# Designing a minibinder against a nucleoside diphosphate kinase regulator

The target is a nucleoside diphosphate kinase regulator from Hyphomicrobiales, possibly a single domain of it. Its binding site spans helices, strands and loops, mixing nonpolar patches with polar and charged groups.

Target sequence: MTRPRIVVEKNDHDKLMRLANGLVETRPEIAEELLDELERAAVAEDAKAINGTVQMNSTVEYRTDDGASRTVTLVYPADADIAEGRISILTPIGTALLGMPKGRTIDFTANDGREHKLTVVSVTKAATENGATKA

Starting binder, 77 residues: SSDDIIEVAIEEVAKIFGLSPEQVKLIKKLVHMDEKEIKKTLKKIFKNKDKIDDEILLDESIEFYLIIIEAARAAMQ

Folding the sequences together gives this model.
């Protein structure tokens, strides 16, 4: 039942800490859950440390217990867009995906009240649009 | 007025989350509805306009807006 410590890229760790702190007064239960995970996390400055793990803007292929394979991209709230398969870090599955490697199974409770499983099949980190290609 | 108060709260929450103008516009329409009507409205929009039939994706997207709306309502108090 103890979750392993996750590794988070430094810039995303900083942004996620600010996001979580901004929720403390209005949604303290969400903020504290995210802060607890982030304060426990290892902060990576090296791309090798996060290789193969879900980070912000990663595209995640997952399989549910119905056998279907689906693809989502984990994003900040501003970029949430159901038509593009972009899910926010603030949601239960979004929060659970952060730091997860290929092969990890995440439990969640569907709206029918039954517990379901979501297994990470692949992780592809999107190219960083913020200055990744600038000279 | 009461409309001024909720709009201020939505804009404060929008700054915290970095929300887009389109997200804010939708939230302003939804914030006056109860939770049952919000879910029904969002499900109709996502299924009809965006052609989404993935139940997990639908649930996550609906939960996102509920989280924001609840935060805005809490900011009023």
């Amino acid at each position: 039942m103890t979750r392993p410590r996750i590794v988070v890229e430094k810039n995303d760790h900083d942004k996620l800490m600010r996001l979580a702190n901004g929720l403390v007064e209005t949604r303290p239960e969400i903020a504290e859950e995210l802060l607890d995970e982030l304060e426990r996390a290892a902060v990576a400055e090296d791309a090798k440390a996060i290789n193969g793990t879900v980070q912000m803007n990663s595209t995640v292929e997952y399989r549910t217990d119905d056998g279907a394979s689906r693809t989502v991209t984990l994003v900040y709230p501003a970029d949430a867009d159901i038509a593009e398969g972009r899910i926010s870090i603030l949601t239960p599955i979004g929060t659970a995906l952060l730091g997860m490697p290929k092969g990890r199974t995440i439990d969640f409770t569907a709206n029918d009240g039954r517990e379901h499983k979501l297994t990470v099949v692949s992780v592809t980190k999107a190219a960083t649009e913020n200055g990744a290609t600038k000279a | 007025s009461s409309d001024d108060i909720i709009e201020v709260a939505i804009e404060e929450v929008a700054k915290i989350f970095g929300l887009s103008p389109e997200q804010v516009k939708l939230i302003k329409k939804l914030v006056h509805m109860d939770e049952k009507e919000i879910k029904k409205t969002l499900k109709k929009i996502f299924k009809n306009k965006d052609k989404i039939d993935d139940e997990i994706l639908l649930d996550e997207s609906i939960e996102f807006y509920l989280i924001i709306i609840e935060a805005a309502r809490a900011a009023m108090q």

The binder's fourth helix runs from target R70, past T91 and I93, to T26 and R27. Its first two helices meet the target around P77, and its third rests against target I82.

All structures and outcomes here are model predictions, untested by experiment. Each trial edits the binder and is compared with the template, the best design so far.

## Around target P77, I82 and R70

Problem: Binder Q23, in helix 2, hydrogen-bonds to the backbone of target P77 and touches A78, while binder L57, in helix 4, contacts target I82. Is predicted binding gained or reduced with Q23L and L57I?

Solution: Greatly reduced, with no reliable bound arrangement. Leucine's side chain cannot make glutamine's hydrogen bond, which may contribute. The starting design remains the template.

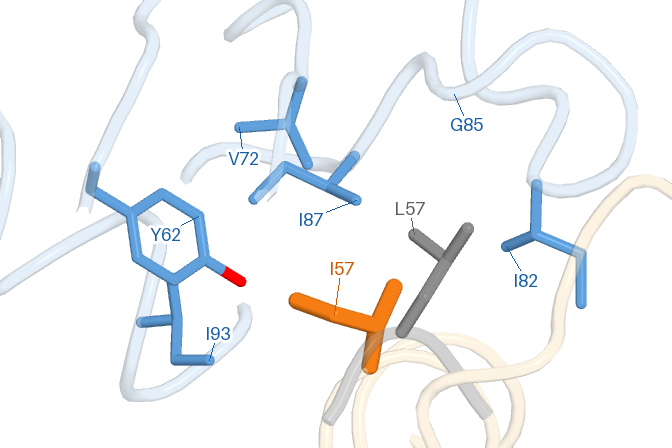
L57I near target V72, I82 and I87, with the old side chain gray, the new one orange and target residues blue. Only one of the repeated predictions is pictured each time, with dashes for its possible hydrogen bonds; the discussion ignores those that don't recur across predictions.

Problem: In binder helix 4, L58 grazes target I82 and S61 rests against it. How is modelled binding affected by L58V and S61I?

Solution: Very negatively, and the binder's placement becomes uncertain. Isoleucine may crowd a space that fits serine, and both new residues branch near the backbone, which helices tend to disfavor.

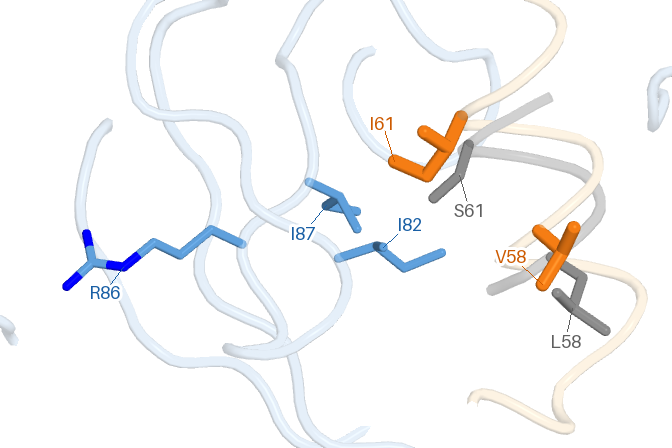
S61I and L58V beside target I82, R86 and I87.

Problem: Binder loop residue D54 forms a salt bridge with target R70, and binder A71, in helix 4, brushes target T26 and R27. Is the binder predicted to bind better with D54K and A71R?

Solution: No, far worse, and it has no dependable position. Each edit puts a positive charge near a target arginine, so repulsion is plausible at either site.

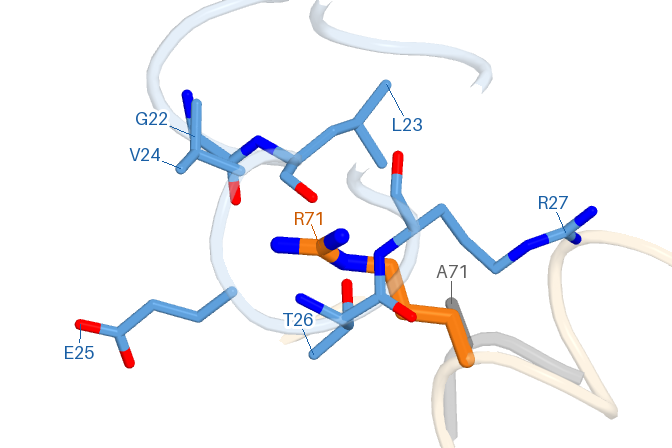
A71R, overlaid on the template's pose, near target E25, T26 and R27.

## The central patch from target P77 to I93

Problem: Binder E60, in helix 4, hydrogen-bonds to target T91 and the backbone of I93, while binder Q23 bonds to target P77. Do Q23I and E60S reduce predicted affinity?

Solution: Yes, modelled affinity seems to decrease. Binder S60 keeps the bond to target I93 but not T91, and binder I23 only skims target P77 and A80. Binder I56 and F64 gain contacts, but L57 and S61 leave target I82. The missing hydrogen bonds are a likely cost.

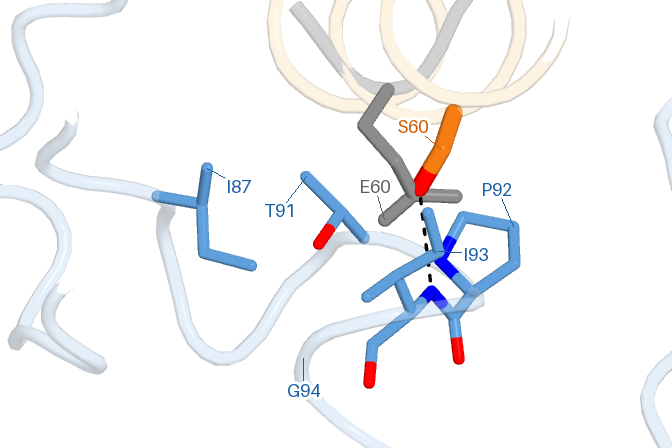
E60S beside target T91, P92 and I93.

Problem: Binder F17, in helix 1, lies against target L19, L23 and P77. The binder's own L19, in the following loop, also touches that proline. Is computed binding gained or reduced with F17W and L19M?

Solution: Sharply reduced, leaving no trustworthy contacts to inspect. Both edits preserve hydrophobic character, so size or shape may be responsible.

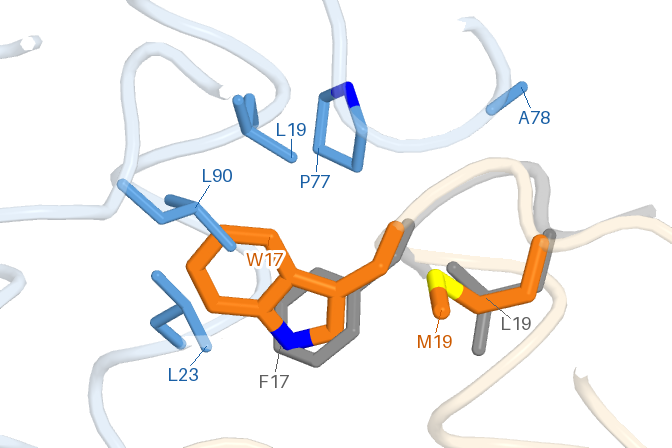
F17W and L19M, overlaid on the template's pose, near target L19, L23 and P77.

Problem: Binder I16, in helix 1, grazes target G22, and binder F64, in helix 4, sits against target P77, A80 and S88. How is predicted binding affected by I16L and F64Y?

Solution: Very negatively; no convincing complex emerges. Tyrosine's hydroxyl may lack room or a partner, though I16L could also contribute.

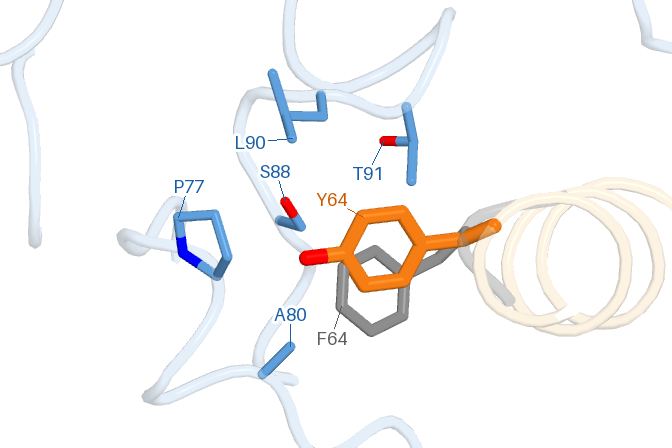
F64Y among target P77, A80, S88 and L90.

## Along the binder's fourth helix

Problem: Binder A71 lightly touches target T26 and R27, and binder A74 rests on that threonine. Is the binder expected to bind better with A71K and A74T?

Solution: No, much worse, with its docking unresolved. As with A71R, a positive charge near target R27 is suspect, but neither edit is tested alone.

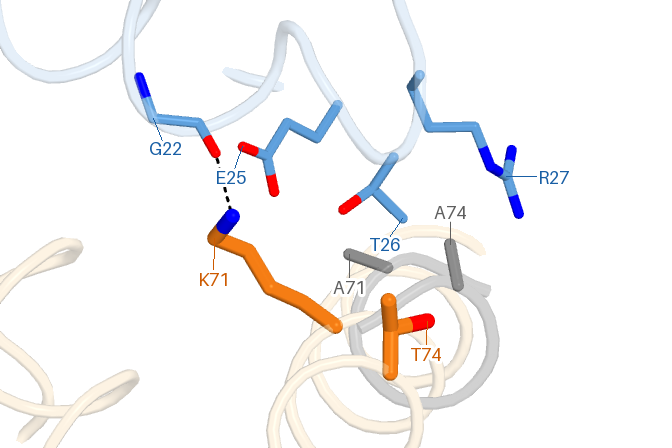
A71K and A74T near target E25, T26 and R27.

Problem: Binder E55 has no lasting target contact, whereas binder E60 bonds to target T91 and I93. Do E55K and E60V reduce modelled affinity?

Solution: Yes, predicted affinity seems to fall steeply, and the binder cannot be placed reliably. Valine has no polar side-chain group to maintain those bonds, a plausible cause alongside the charge reversal.

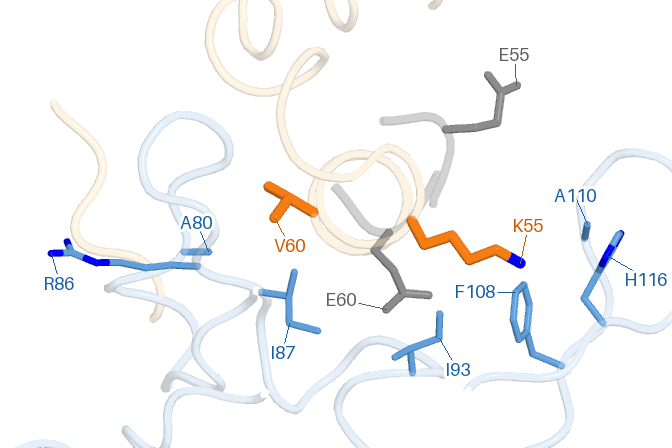
E60V and E55K, overlaid on the template's pose, near target I87, I93 and F108.

Problem: Binder E60 bonds to target T91 and I93, and binder E70 forms a salt bridge with target R27. Is predicted binding gained or reduced with E60K and E70Q?

Solution: Heavily reduced, without a clear binding mode. Lysine's charged tip cannot accept hydrogen bonds and glutamine cannot form a salt bridge, so either loss could matter.

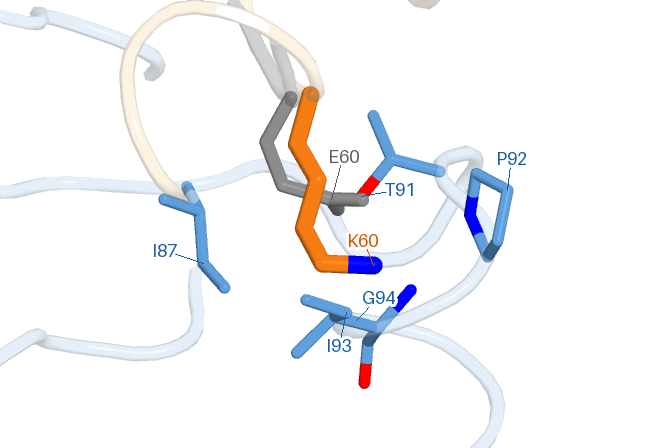
E60K, overlaid on the template's pose, beside target T91, I93 and G94.

Problem: Binder L19 touches target P77, and binder E63 touches target P92. How is computed binding affected by L19W and E63I?

Solution: Very negatively, and the interface is left undefined. Tryptophan may be too bulky for the loop, while isoleucine removes a potentially useful polar group.

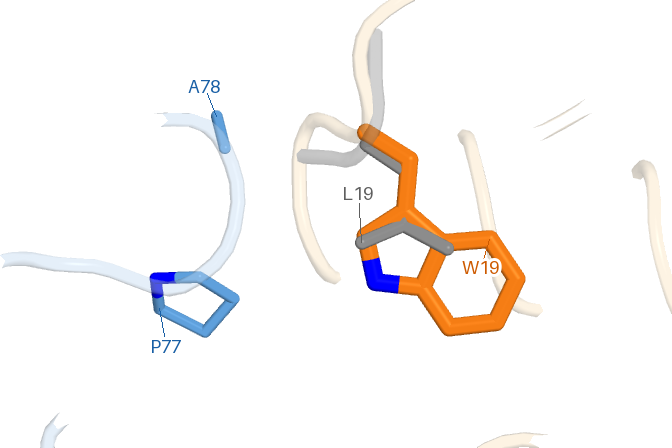
L19W, overlaid on the template's pose, near target P77 and A78.

Problem: Binder I56 nestles against target Y62, T64 and F108, a helical turn from binder E60 and its bonds to target T91 and I93. Is the binder predicted to bind better with I56M and E60N?

Solution: Yes, better, and both edits enter the template. Binder M56 contacts target T64, R70, I93, F108 and H116, while binder N60 keeps both hydrogen bonds and settles against target T91. Binder G18 gains a backbone hydrogen bond with target A78, and binder E63 a salt bridge with target R27, though some packing on target P77 and A80 goes. Asparagine may satisfy the polar groups without burying a charge, but the two edits' effects are not separated.

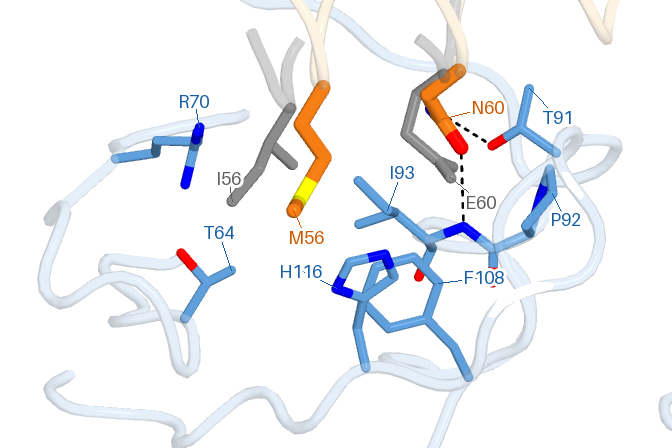
E60N and I56M among target T64, T91, I93, F108 and H116.

Problem: Binder D59 makes a backbone hydrogen bond with target N111, and binder I67 contacts target L23, R27 and I30. Do D59T and I67Y reduce expected affinity?

Solution: Yes, computed affinity seems to drop greatly. Binder T59 touches target N111 without the bond, and binder Y67 keeps only target I30. Despite new contacts with target G22 and T26, the bond to target A78 disappears, suggesting an unfavorable shift of the binder.

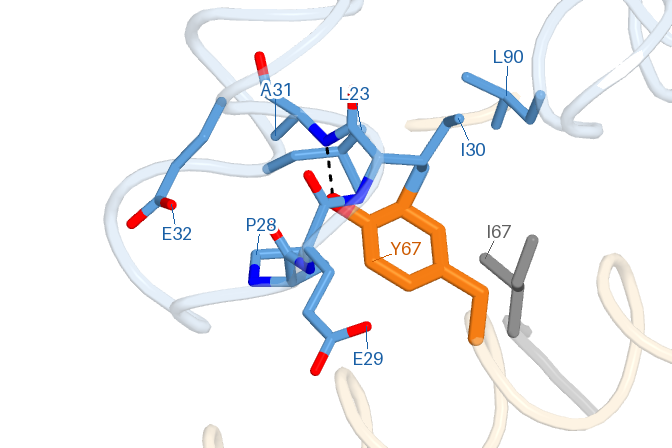
I67Y near target L23, I30 and L90.

Problem: Binder E63 and E70 both form salt bridges with target R27, and the former also touches target P92 and N111. Is modelled binding gained or reduced with E63I and E70A?

Solution: Severely reduced, with no credible docking. Removing both acidic partners of the arginine is the likely reason.

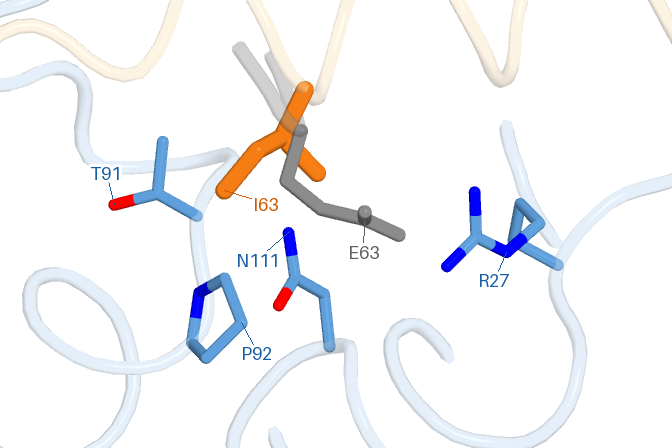
E63I, overlaid on the template's pose, near target R27, P92 and N111.

Problem: Binder loop residue I52 touches target I82, and binder M56 reaches target T64, R70, I93, F108 and H116. How is predicted binding affected by I52V and M56N?

Solution: It isn't, really, so the template stays. Binder V52 still touches target I82, binder N56 keeps only target F108, and binder F64 gains target T91. Methionine's broad packing may be dispensable, unless the valine offsets its loss.

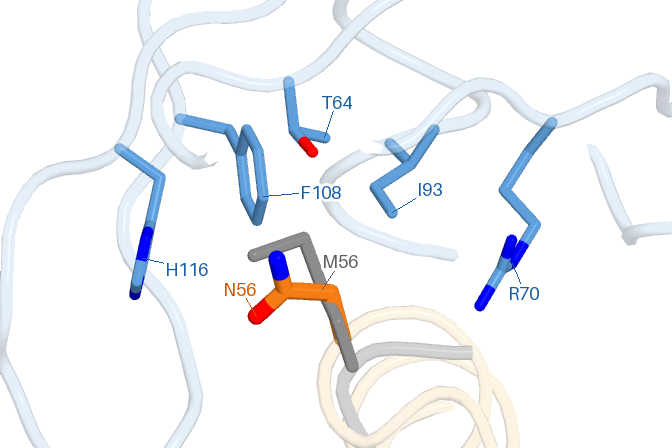
M56N among target T64, R70, F108 and H116.

Problem: Binder I52 leans on target I82, while binder A74 now only brushes target T26. Is the binder expected to bind better with I52V and A74H?

Solution: Yes, better, and both edits are carried forward. Binder V52 retains target I82, binder H74 lies against target E25 and T26, and binder E63 gains a hydrogen bond to target N111. Binder Q23 loses touch with target A78. Histidine's longer reach may help, although it is never tested without the valine.

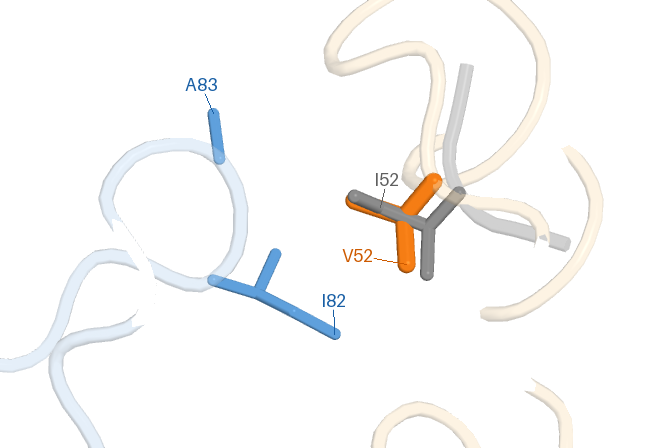
I52V beside target I82 and A83.

## The binder's first two helices and the polar contacts

Problem: Binder loop residue G18 bonds backbone to backbone with target A78, and binder E70 touches target T26 and pairs with R27. Do G18E and E70K reduce predicted affinity?

Solution: Yes, modelled affinity seems to plunge, and the bound geometry is uncertain. The loop may need glycine's flexibility, and lysine probably repels target R27.

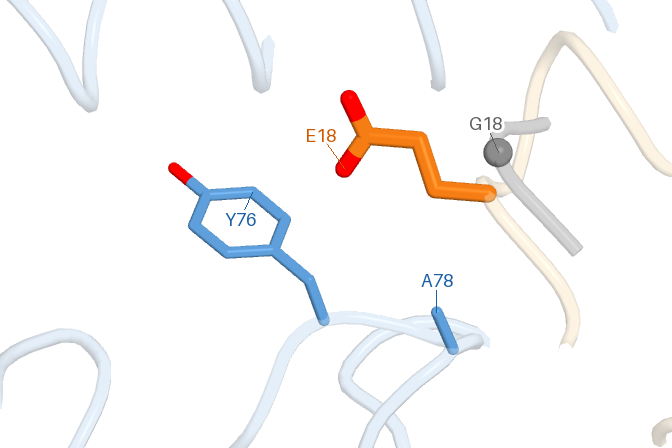
G18E, overlaid on the template's pose, near target Y76 and A78.

Problem: Binder Q23 hydrogen-bonds to target P77, and binder N60 to target T91 and I93. Is computed binding gained or reduced with Q23V and N60T?

Solution: Greatly reduced, with no well-defined complex. Valine cannot replace glutamine's bond, and threonine may be too short to reach both of asparagine's partners.

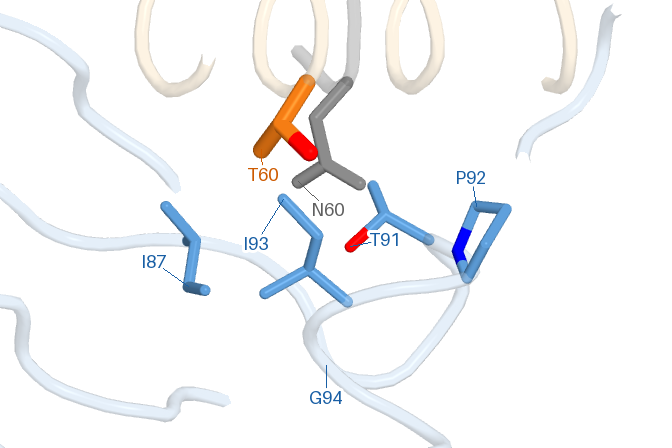
N60T beside target T91, P92 and I93.

Problem: Binder I6 and V8, in helix 1, make no persistent contact with the target. How is predicted binding affected by I6A and V8R?

Solution: Hardly at all, and the template is kept. Neither new residue engages the target, although binder E70 slips off target T26. Their distance from the interface probably explains the tolerance.

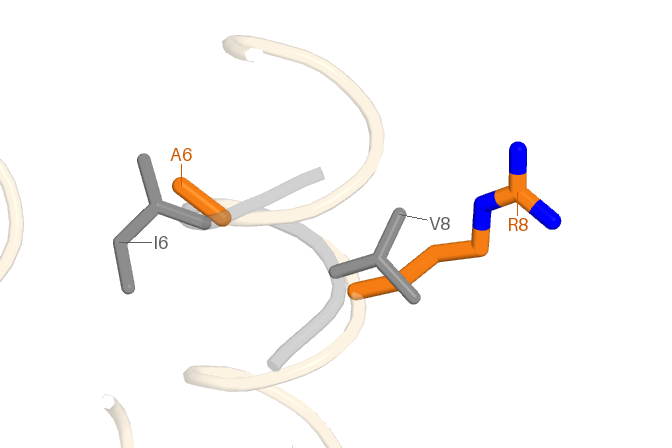
I6A and V8R, with no target residue near enough to draw.

## The whole interface

The best design overall carries I52V, I56M, E60N and A74H. It is predicted to bind better than the starting design, with a confidently modelled interface.

Final binder: SSDDIIEVAIEEVAKIFGLSPEQVKLIKKLVHMDEKEIKKTLKKIFKNKDKVDDEMLLDNSIEFYLIIIEAARHAMQ

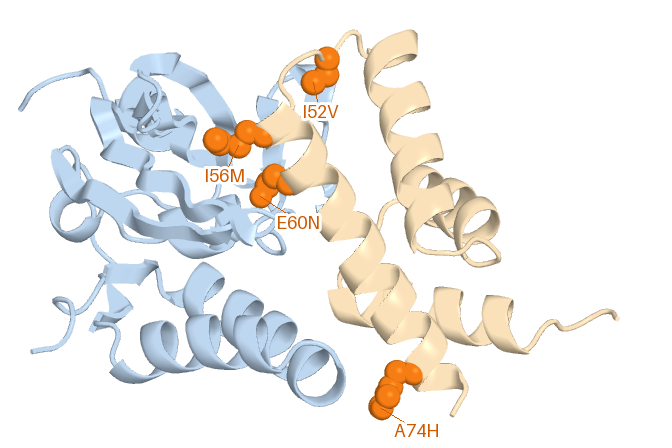
The final complex, with the target pale blue, the binder pale orange and side chains that differ from the start as orange spheres.

Because every trial pairs two edits, preferences at single positions are inferences. At the center, the predictions favor a binder residue at 60 that hydrogen-bonds to both target T91 and the I93 backbone, as asparagine does. They also favor keeping binder G18 and Q23 for the backbone of target A78 and P77, and acids opposite the arginines: binder D54 for target R70, and binder E63 and E70 for target R27.

For packing, the predictions favor binder F17, F64 and I67 on the surface formed by target L23, I30, P77 and L90. Around target I82, they favor an aliphatic residue at binder 52 and a small one at 61. Histidine suits binder 74, and methionine fits at 56, though that position seems less demanding.

The predictions disfavor designs that place positive charges near the target's arginines, strip out hydrogen-bonding groups, or enlarge binder residues 17, 61, 64 or 67.